# Recognition of a Bacteroidales FeS-binding protein by an antibody Fv

An arginine projected from a helix of the target, an FeS-binding protein from Bacteroidales, into a cradle of antibody side chains. An aspartate answered its charge, while a tryptophan and a leucine lay against it.

Target: MMKRRVKLPKYVTFSGTHGCVACWRCVEACPGEVFGKVRVLWHKHVKIVNPDACVGCGKCERVCPQKLFILNKVKI

Starting Fv: VH: QVQLQQPGAELVKPGASVKLSCKASGYTSTYYYMNWVKQRPGQGLEWIGNIFARNGYINYNEKFKRKATLTVDTSSSTAYMQLSSLTSDDSAVYYCVRQDLNPINLYYWGQGTLVTVSA VL: DIVMTQAAPSVSVTPGESVSISCRSSKSIVTSSGINWLYWFLQRPGQSPQLLIYRASDRFSGVPDRFSGSGSGTAFTLRISRVEAEDVGVYYCLQDLELPETFGAGTKLELK

Predicted starting complex, target first:
Amino acid sequence: MMKRRVKLPKYVTFSGTHGCVACWRCVEACPGEVFGKVRVLWHKHVKIVNPDACVGCGKCERVCPQKLFILNKVKI
Amino acid sequence: QVQLQQPGAELVKPGASVKLSCKASGYTSTYYYMNWVKQRPGQGLEWIGNIFARNGYINYNEKFKRKATLTVDTSSSTAYMQLSSLTSDDSAVYYCVRQDLNPINLYYWGQGTLVTVSA
Amino acid sequence: DIVMTQAAPSVSVTPGESVSISCRSSKSIVTSSGINWLYWFLQRPGQSPQLLIYRASDRFSGVPDRFSGSGSGTAFTLRISRVEAEDVGVYYCLQDLELPETFGAGTKLELK
Repeated sequence: MMKRRVKLPKYVTFSGTHGCVACWRCVEACPGEVFGKVRVLWHKHVKIVNPDACVGCGKCERVCPQKLFILNKVKI
Repeated sequence: QVQLQQPGAELVKPGASVKLSCKASGYTSTYYYMNWVKQRPGQGLEWIGNIFARNGYINYNEKFKRKATLTVDTSSSTAYMQLSSLTSDDSAVYYCVRQDLNPINLYYWGQGTLVTVSA
Repeated sequence: DIVMTQAAPSVSVTPGESVSISCRSSKSIVTSSGINWLYWFLQRPGQSPQLLIYRASDRFSGVPDRFSGSGSGTAFTLRISRVEAEDVGVYYCLQDLELPETFGAGTKLELK
């Protein structure tokens, strides 16, 4: 089995896809297009497609009903 | 520091359209939303919508979806809002408000454009 | 839509004294990260609004420390100590948890 390497967004902790309900709110809300959709056979969940575009705006945290994203706190 | 330049005033006739401009100076990043806010004389603030400068993605307040059209020209660092089918209810000050996309999410306001629809 | 309520349309204060301005949201605006997506703005007479406080309690650069924000979830307060003439204007809260972004109706600060 080939293991995929997944680079994570710099400013956001992502808990994984287990709780994802495929509502796509994070895909639509992300200004950097960090996230994509998986819709293959019975797999329906978010994926990370462009992690380097994350600027830490926190929109994904605000829209996810399953709380899969937690914005890393930054002061200053 | 970012400065936002808006024309001071626009006088327009009922039924016409107007295109308001908001030019950013001294900053070249496209990682921001330009928000637009309406304030009628002596009244509060209403959010109209925003546009992401990098790719033109738009969010509208449903109340303004048929009134306002947002665009951005990144080559000139200028955001635009067109208001259509003007009525006296559209007479107000319209602010552009830059929201930088970073962990802090700060807001920077233009000086506003007073739109007067001659009744 | 989230409704932001500033119960007092105006407050009057003697120069040098302190005043508090309240803002309540119709639903919680704190996220799992502990961030309250709440902003305070001041609009002085004849001017555009300017940012005072972000994340409910963080002062924007250049804002005097006599301005402080507090609260979490649904109830928020802006406190102004040692009020000066330059503090006169209308104070607005804003939520940016959900679209559409929504403002409170504003609280006008006046000197006695």

All structures and changes in binding described here were predicted by computation, and none was observed experimentally. Antibody residues carry HC (heavy chain) or LC (light chain), and unprefixed residues belong to the target. Numbering is sequential along each chain.

The arginine was Arg62, held by LC Asp96, LC Trp37 and LC Leu97. The first light-chain loop also met Glu61 and Leu71, while the heavy chain covered the target loops around Pro31 and Cys57. Each variant was made from, and compared with, the best design so far, called the template.

## HC Leu101Val

The binder was changed by HC Leu101Val, with no net effect on predicted binding. Leucine had rested against Pro31 and Cys57. The shorter, branched valine kept both and added Val55, so either aliphatic residue seemed adequate. The starting design remained the template.

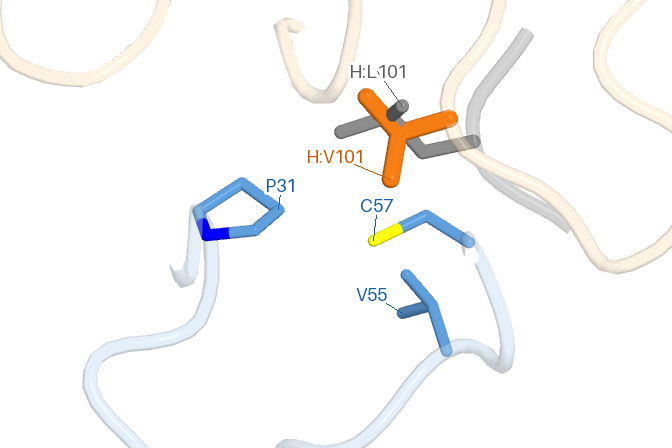
HC Leu101Val, with the old side chain in gray, the new in orange, and target Pro31, Val55 and Cys57 in blue. Only one of the repeated predictions is pictured each time, with dashes for its possible hydrogen bonds; the text counts only contacts that most of the models share.

## HC Tyr57Lys

According to the prediction, the HC Tyr57Lys variant bound better than the template. In the second heavy-chain loop, tyrosine had only grazed Glu28, whereas lysine formed a hydrogen bond to that helical residue's backbone. A flexible, positive donor plausibly suited a carbonyl on an acidic residue. This variant became the template.

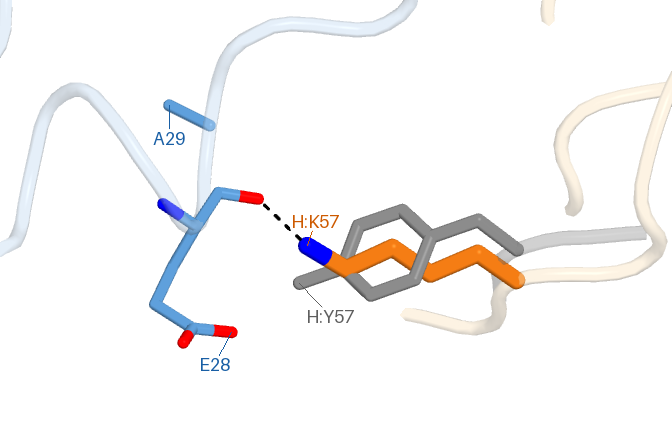
HC Tyr57Lys beside target Glu28 and Ala29.

## LC Ser33Arg

Taken on its own, LC Ser33Arg appeared strongly to disfavor modelled binding. Serine had hydrogen-bonded to Glu61 through both backbone and side chain, and touched Leu71. The variant could not be placed reliably on the target, leaving its contacts unknown. Although arginine complements glutamate in charge, it may have been too large here. It was not kept.

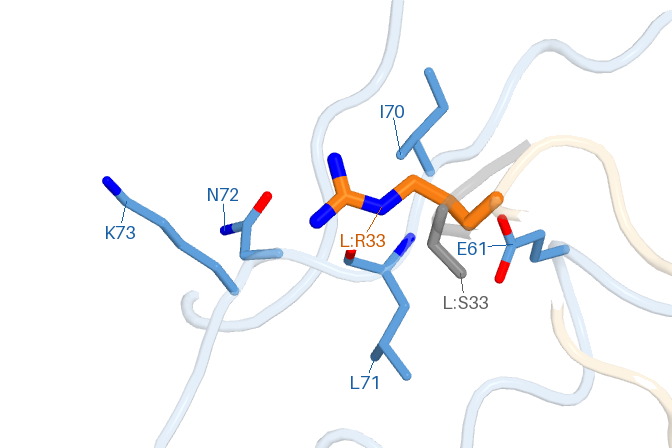
LC Ser33Arg near target Glu61, Ile70, Leu71, Asn72 and Lys73.

## HC Phe52Glu with LC Ser33Arg

Given HC Phe52Glu and LC Ser33Arg, the model expected greatly diminished binding. The pair replaced a ring lying against Pro31 and the serine bonded to Glu61, and again no trustworthy arrangement emerged. Since the arginine had been damaging alone, the glutamate's effect could not be judged. The template stood.

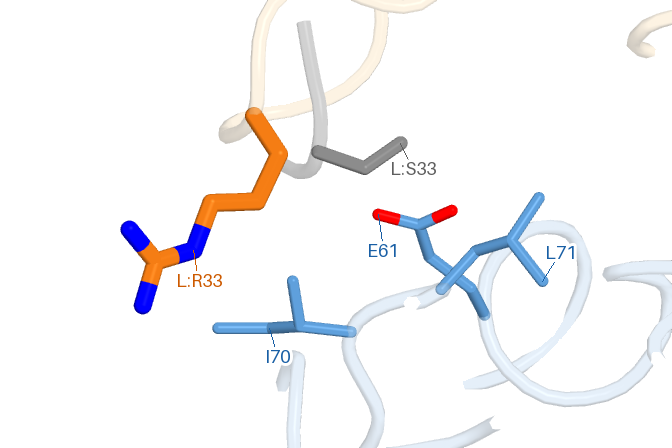
LC Ser33Arg in the double variant, with target Glu61, Ile70 and Leu71.

## HC Arg54Lys

When the binder took on HC Arg54Lys, the computed result was no change in binding. Neither side chain made lasting contact with the target from this second-loop position, and the positive charge was conserved. Arginine was retained.

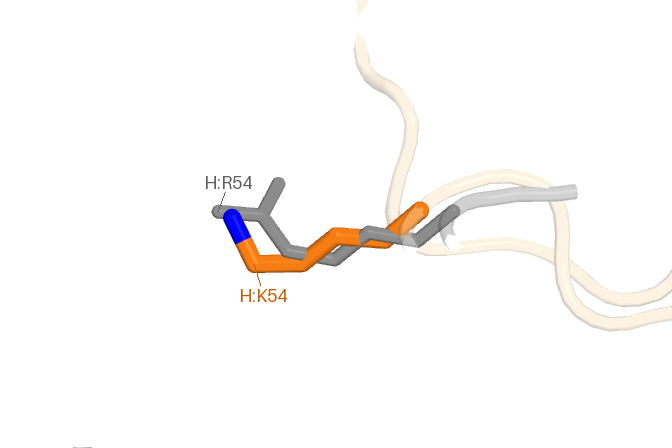
HC Arg54Lys, with no target residue near enough to be drawn.

## LC Thr31Phe

Predicted binding with LC Thr31Phe worsened sharply. Threonine had hydrogen-bonded to Glu61 and fitted against both Glu61 and Arg62. The variant had no dependable bound structure, but losing a hydroxyl and forcing a ring between charged residues offered a likely explanation. The substitution was dropped.

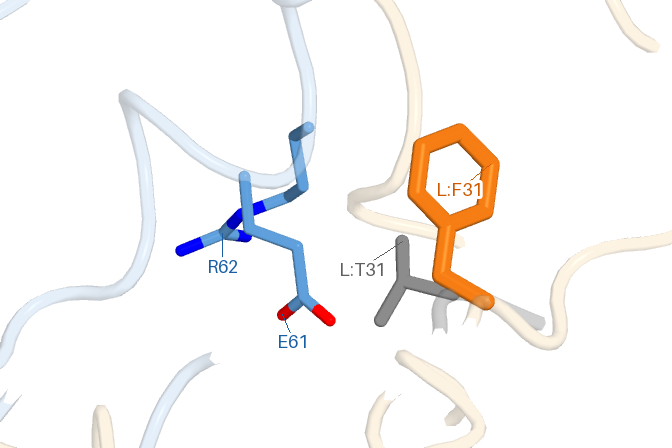
LC Thr31Phe beside target Glu61 and Arg62.

## HC Pro103Arg

The binder was changed by HC Pro103Arg, and a predicted enhancement of binding followed. In the third heavy-chain loop, arginine lay against Tyr11, Gly56 and Val74, just as proline had. Elsewhere, HC Tyr31 gained contact with Pro31 and a hydrogen bond to the Gly32 backbone, while HC Leu101 left Cys57.

No new salt bridge appeared. Removing proline's constraint may have let the heavy chain settle differently, with arginine's long aliphatic stem preserving the packing. This variant became the template.

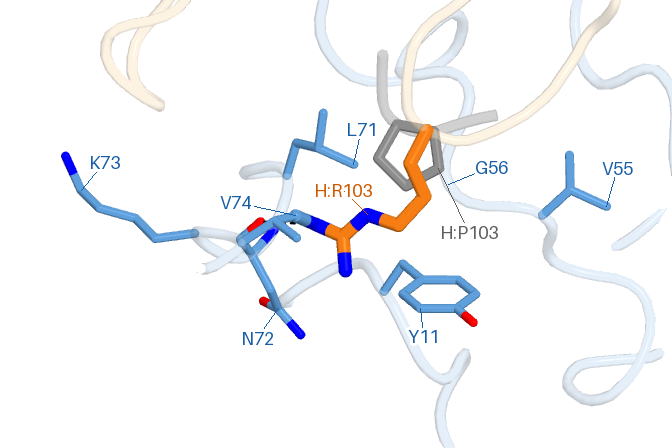
HC Pro103Arg among target residues including Tyr11, Gly56 and Val74.

## HC Phe52Leu with HC Leu101Val

The variant combining HC Phe52Leu and HC Leu101Val was predicted to bind better than the template. Both new side chains stayed against Pro31, and valine restored contact with Cys57. HC Tyr33 gained contact with Lys59, and HC Arg54 now touched Gly32 and hydrogen-bonded to the Pro31 backbone. HC Tyr31 gave up its recently acquired contacts.

Smaller hydrophobic residues may have let their neighbors approach the target. The valine had been neutral alone, but on an earlier template, so neither substitution could be credited separately. Both were carried forward.

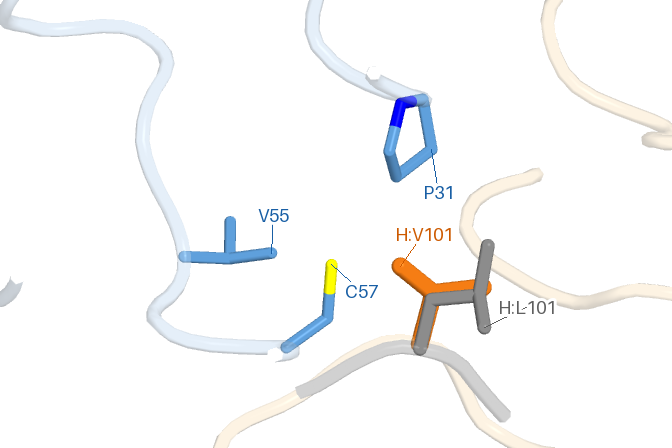
HC Leu101Val in the double variant, with target Pro31, Val55 and Cys57.

## HC Arg54Lys in a changed setting

Taken on its own, HC Arg54Lys again appeared binding-neutral in the model. By now arginine had a salt bridge to Glu33 as well as its contacts with Pro31 and Gly32. Lysine merely brushed these residues, and HC Lys57 lost its packing against Glu28. The contacts did not explain why this cost so little. The template was unchanged.

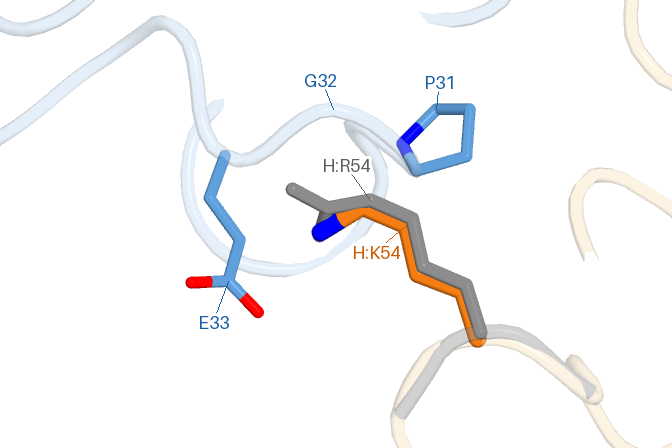
HC Arg54Lys beside target Pro31, Gly32 and Glu33.

## LC Leu97Trp

Given LC Leu97Trp, expected binding was greatly diminished. Like leucine, tryptophan lay against Arg62 from the third light-chain loop, and its backbone even added a hydrogen bond to that residue. However, LC Ser32 parted from Ile70, and LC Ser33 from Leu71. The bulky indole may have been accommodated at the expense of the neighboring loop. Leucine stayed.

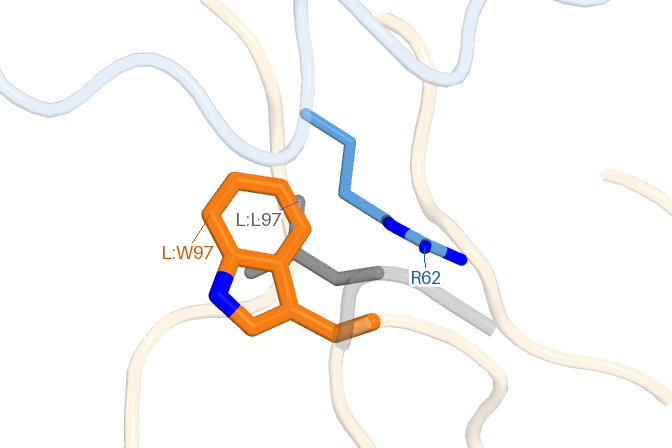
LC Leu97Trp beside target Arg62.

## HC Tyr33Thr

When the binder took on HC Tyr33Thr, predicted binding was essentially unchanged. Tyrosine had reached from the first heavy-chain loop to Lys59, whereas threonine found no consistent partner. HC Arg54 also lost contact with Gly32. These interactions apparently contributed little, and the template stood.

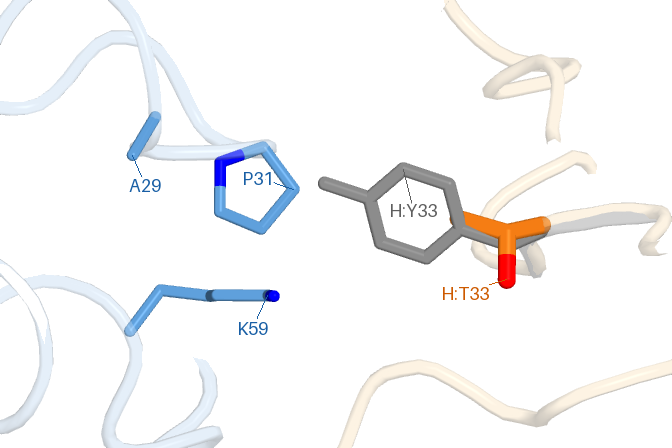
HC Tyr33Thr near target Ala29, Pro31 and Lys59.

## HC Leu52Ala with LC Ser32Asn

Computed binding with HC Leu52Ala and LC Ser32Asn worsened. Alanine lost leucine's contact with Pro31, and asparagine only skimmed Glu61, Lys67 and Ile70, where serine had sat against Ile70. HC Arg54 lost Gly32 and its salt bridge to Glu33, and HC Lys57 lost its packing against Glu28, although HC Tyr33 gained a hydrogen bond to the Ala29 backbone. Looser packing at either substituted site could have been responsible. Neither change was kept.

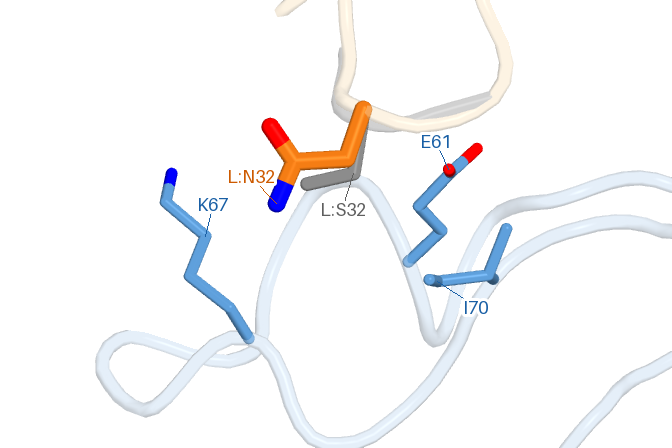
LC Ser32Asn in the double variant, with target Glu61, Lys67 and Ile70.

## HC Val101Pro with HC Asn102Ser

The binder was changed by HC Val101Pro and HC Asn102Ser, and modelled binding was impaired. Proline kept Pro31 but lost Cys57. Serine, like asparagine, made only glancing contact with Val55, Gly56 and Cys57. HC Tyr31 gained contact with Pro31 and hydrogen bonds to the Gly32 and Ala53 backbones, evidently without compensating. Proline may have distorted the loop, but the substitutions were not tested apart, and both were discarded.

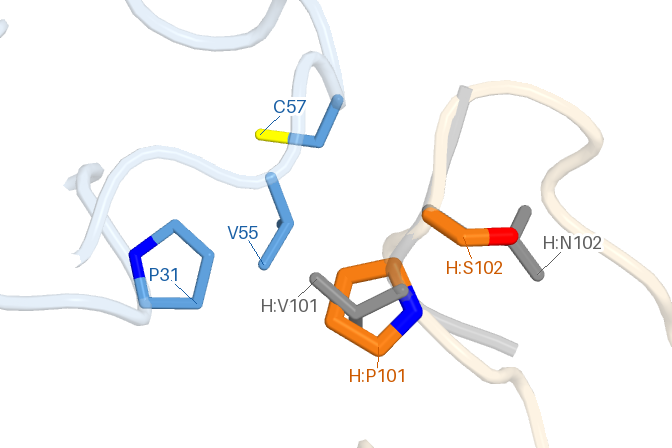
HC Val101Pro and HC Asn102Ser near target Pro31, Val55 and Cys57.

## LC Leu97Tyr

According to the prediction, the LC Leu97Tyr variant bound much like the template. Tyrosine preserved leucine's contact with Arg62, and LC Asp96 gained a salt bridge to Lys59 without evident benefit. An aromatic ring was therefore tolerated, suggesting that tryptophan's difficulty lay in its size or shape. The template kept leucine.

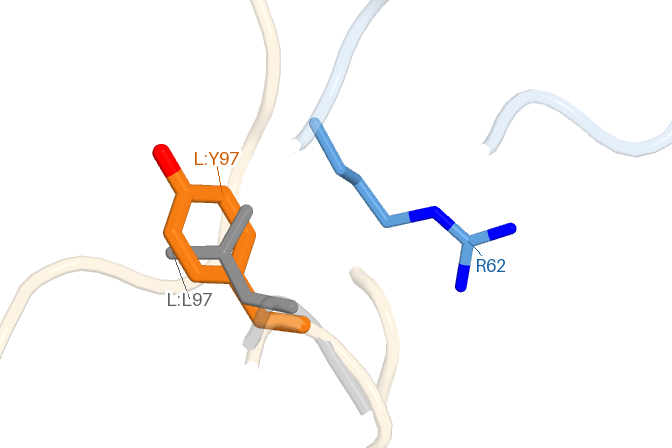
LC Leu97Tyr beside target Arg62.

## LC Leu99Tyr

Taken on its own, LC Leu99Tyr appeared neutral for predicted binding. Leucine had made no persistent target contact, whereas tyrosine reached from the third light-chain loop to hydrogen-bond with Lys59. Such a bond may only have repaid the cost of displacing water from both partners. It was not adopted.

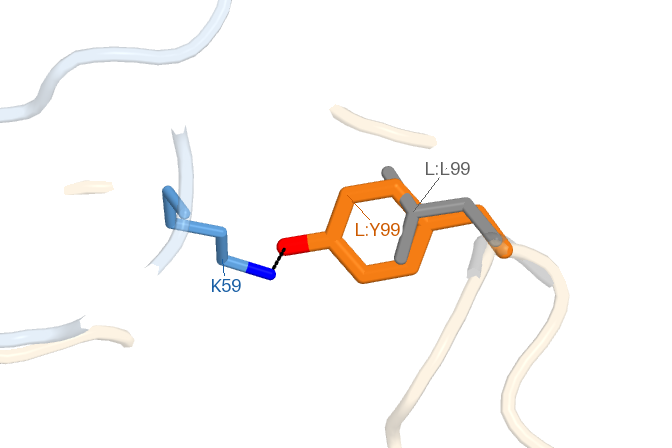
LC Leu99Tyr beside target Lys59.

## The resulting design

The best design carried HC Phe52Leu, HC Tyr57Lys, HC Leu101Val and HC Pro103Arg, with the light chain unchanged. It was predicted to bind far better than the starting Fv, although confidence in its modelled interface was moderate.

Final Fv: VH: QVQLQQPGAELVKPGASVKLSCKASGYTSTYYYMNWVKQRPGQGLEWIGNILARNGKINYNEKFKRKATLTVDTSSSTAYMQLSSLTSDDSAVYYCVRQDVNRINLYYWGQGTLVTVSA VL: DIVMTQAAPSVSVTPGESVSISCRSSKSIVTSSGINWLYWFLQRPGQSPQLLIYRASDRFSGVPDRFSGSGSGTAFTLRISRVEAEDVGVYYCLQDLELPETFGAGTKLELK

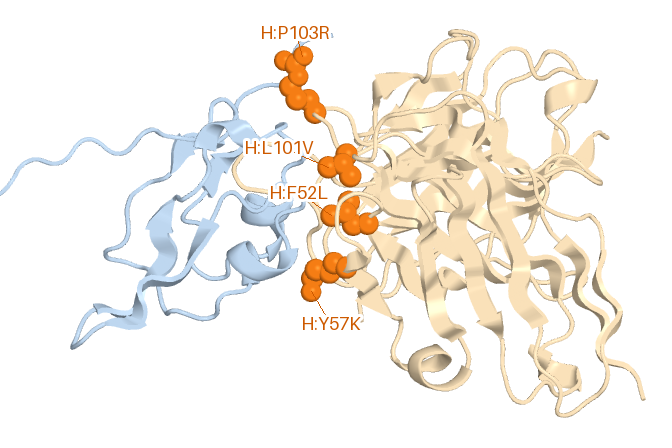
The whole final complex, with the target in pale blue, the binder in pale orange and the substituted side chains as orange spheres.

## What the target asked of a binder

Around Glu61, the predictions favored small hydroxyl-bearing residues, LC Thr31 and LC Ser33. Arg62 remained held by the acidic LC Asp96, the aromatic LC Trp37 and LC Leu97, for which tyrosine served about equally well. HC Asn105 bonded to the Cys57 backbone, although it, LC Asp96 and LC Trp37 were never varied.

The predicted gains came from the heavy chain: lysine at HC 57 beside Glu28, arginine at HC 103 along Tyr11, Gly56 and Val74, and the aliphatic pairing of HC Leu52 and HC Val101 over Pro31 and Cys57. HC 33, HC 54 and LC 99 were indifferent to the replacements tried, even when contacts were gained or lost.

The predictions most strongly disfavored bulk near Glu61 and Arg62, namely phenylalanine at LC 31, arginine at LC 33 and tryptophan at LC 97. They also argued against the paired substitutions that drew HC 52 away from Pro31 or HC 101 away from Cys57.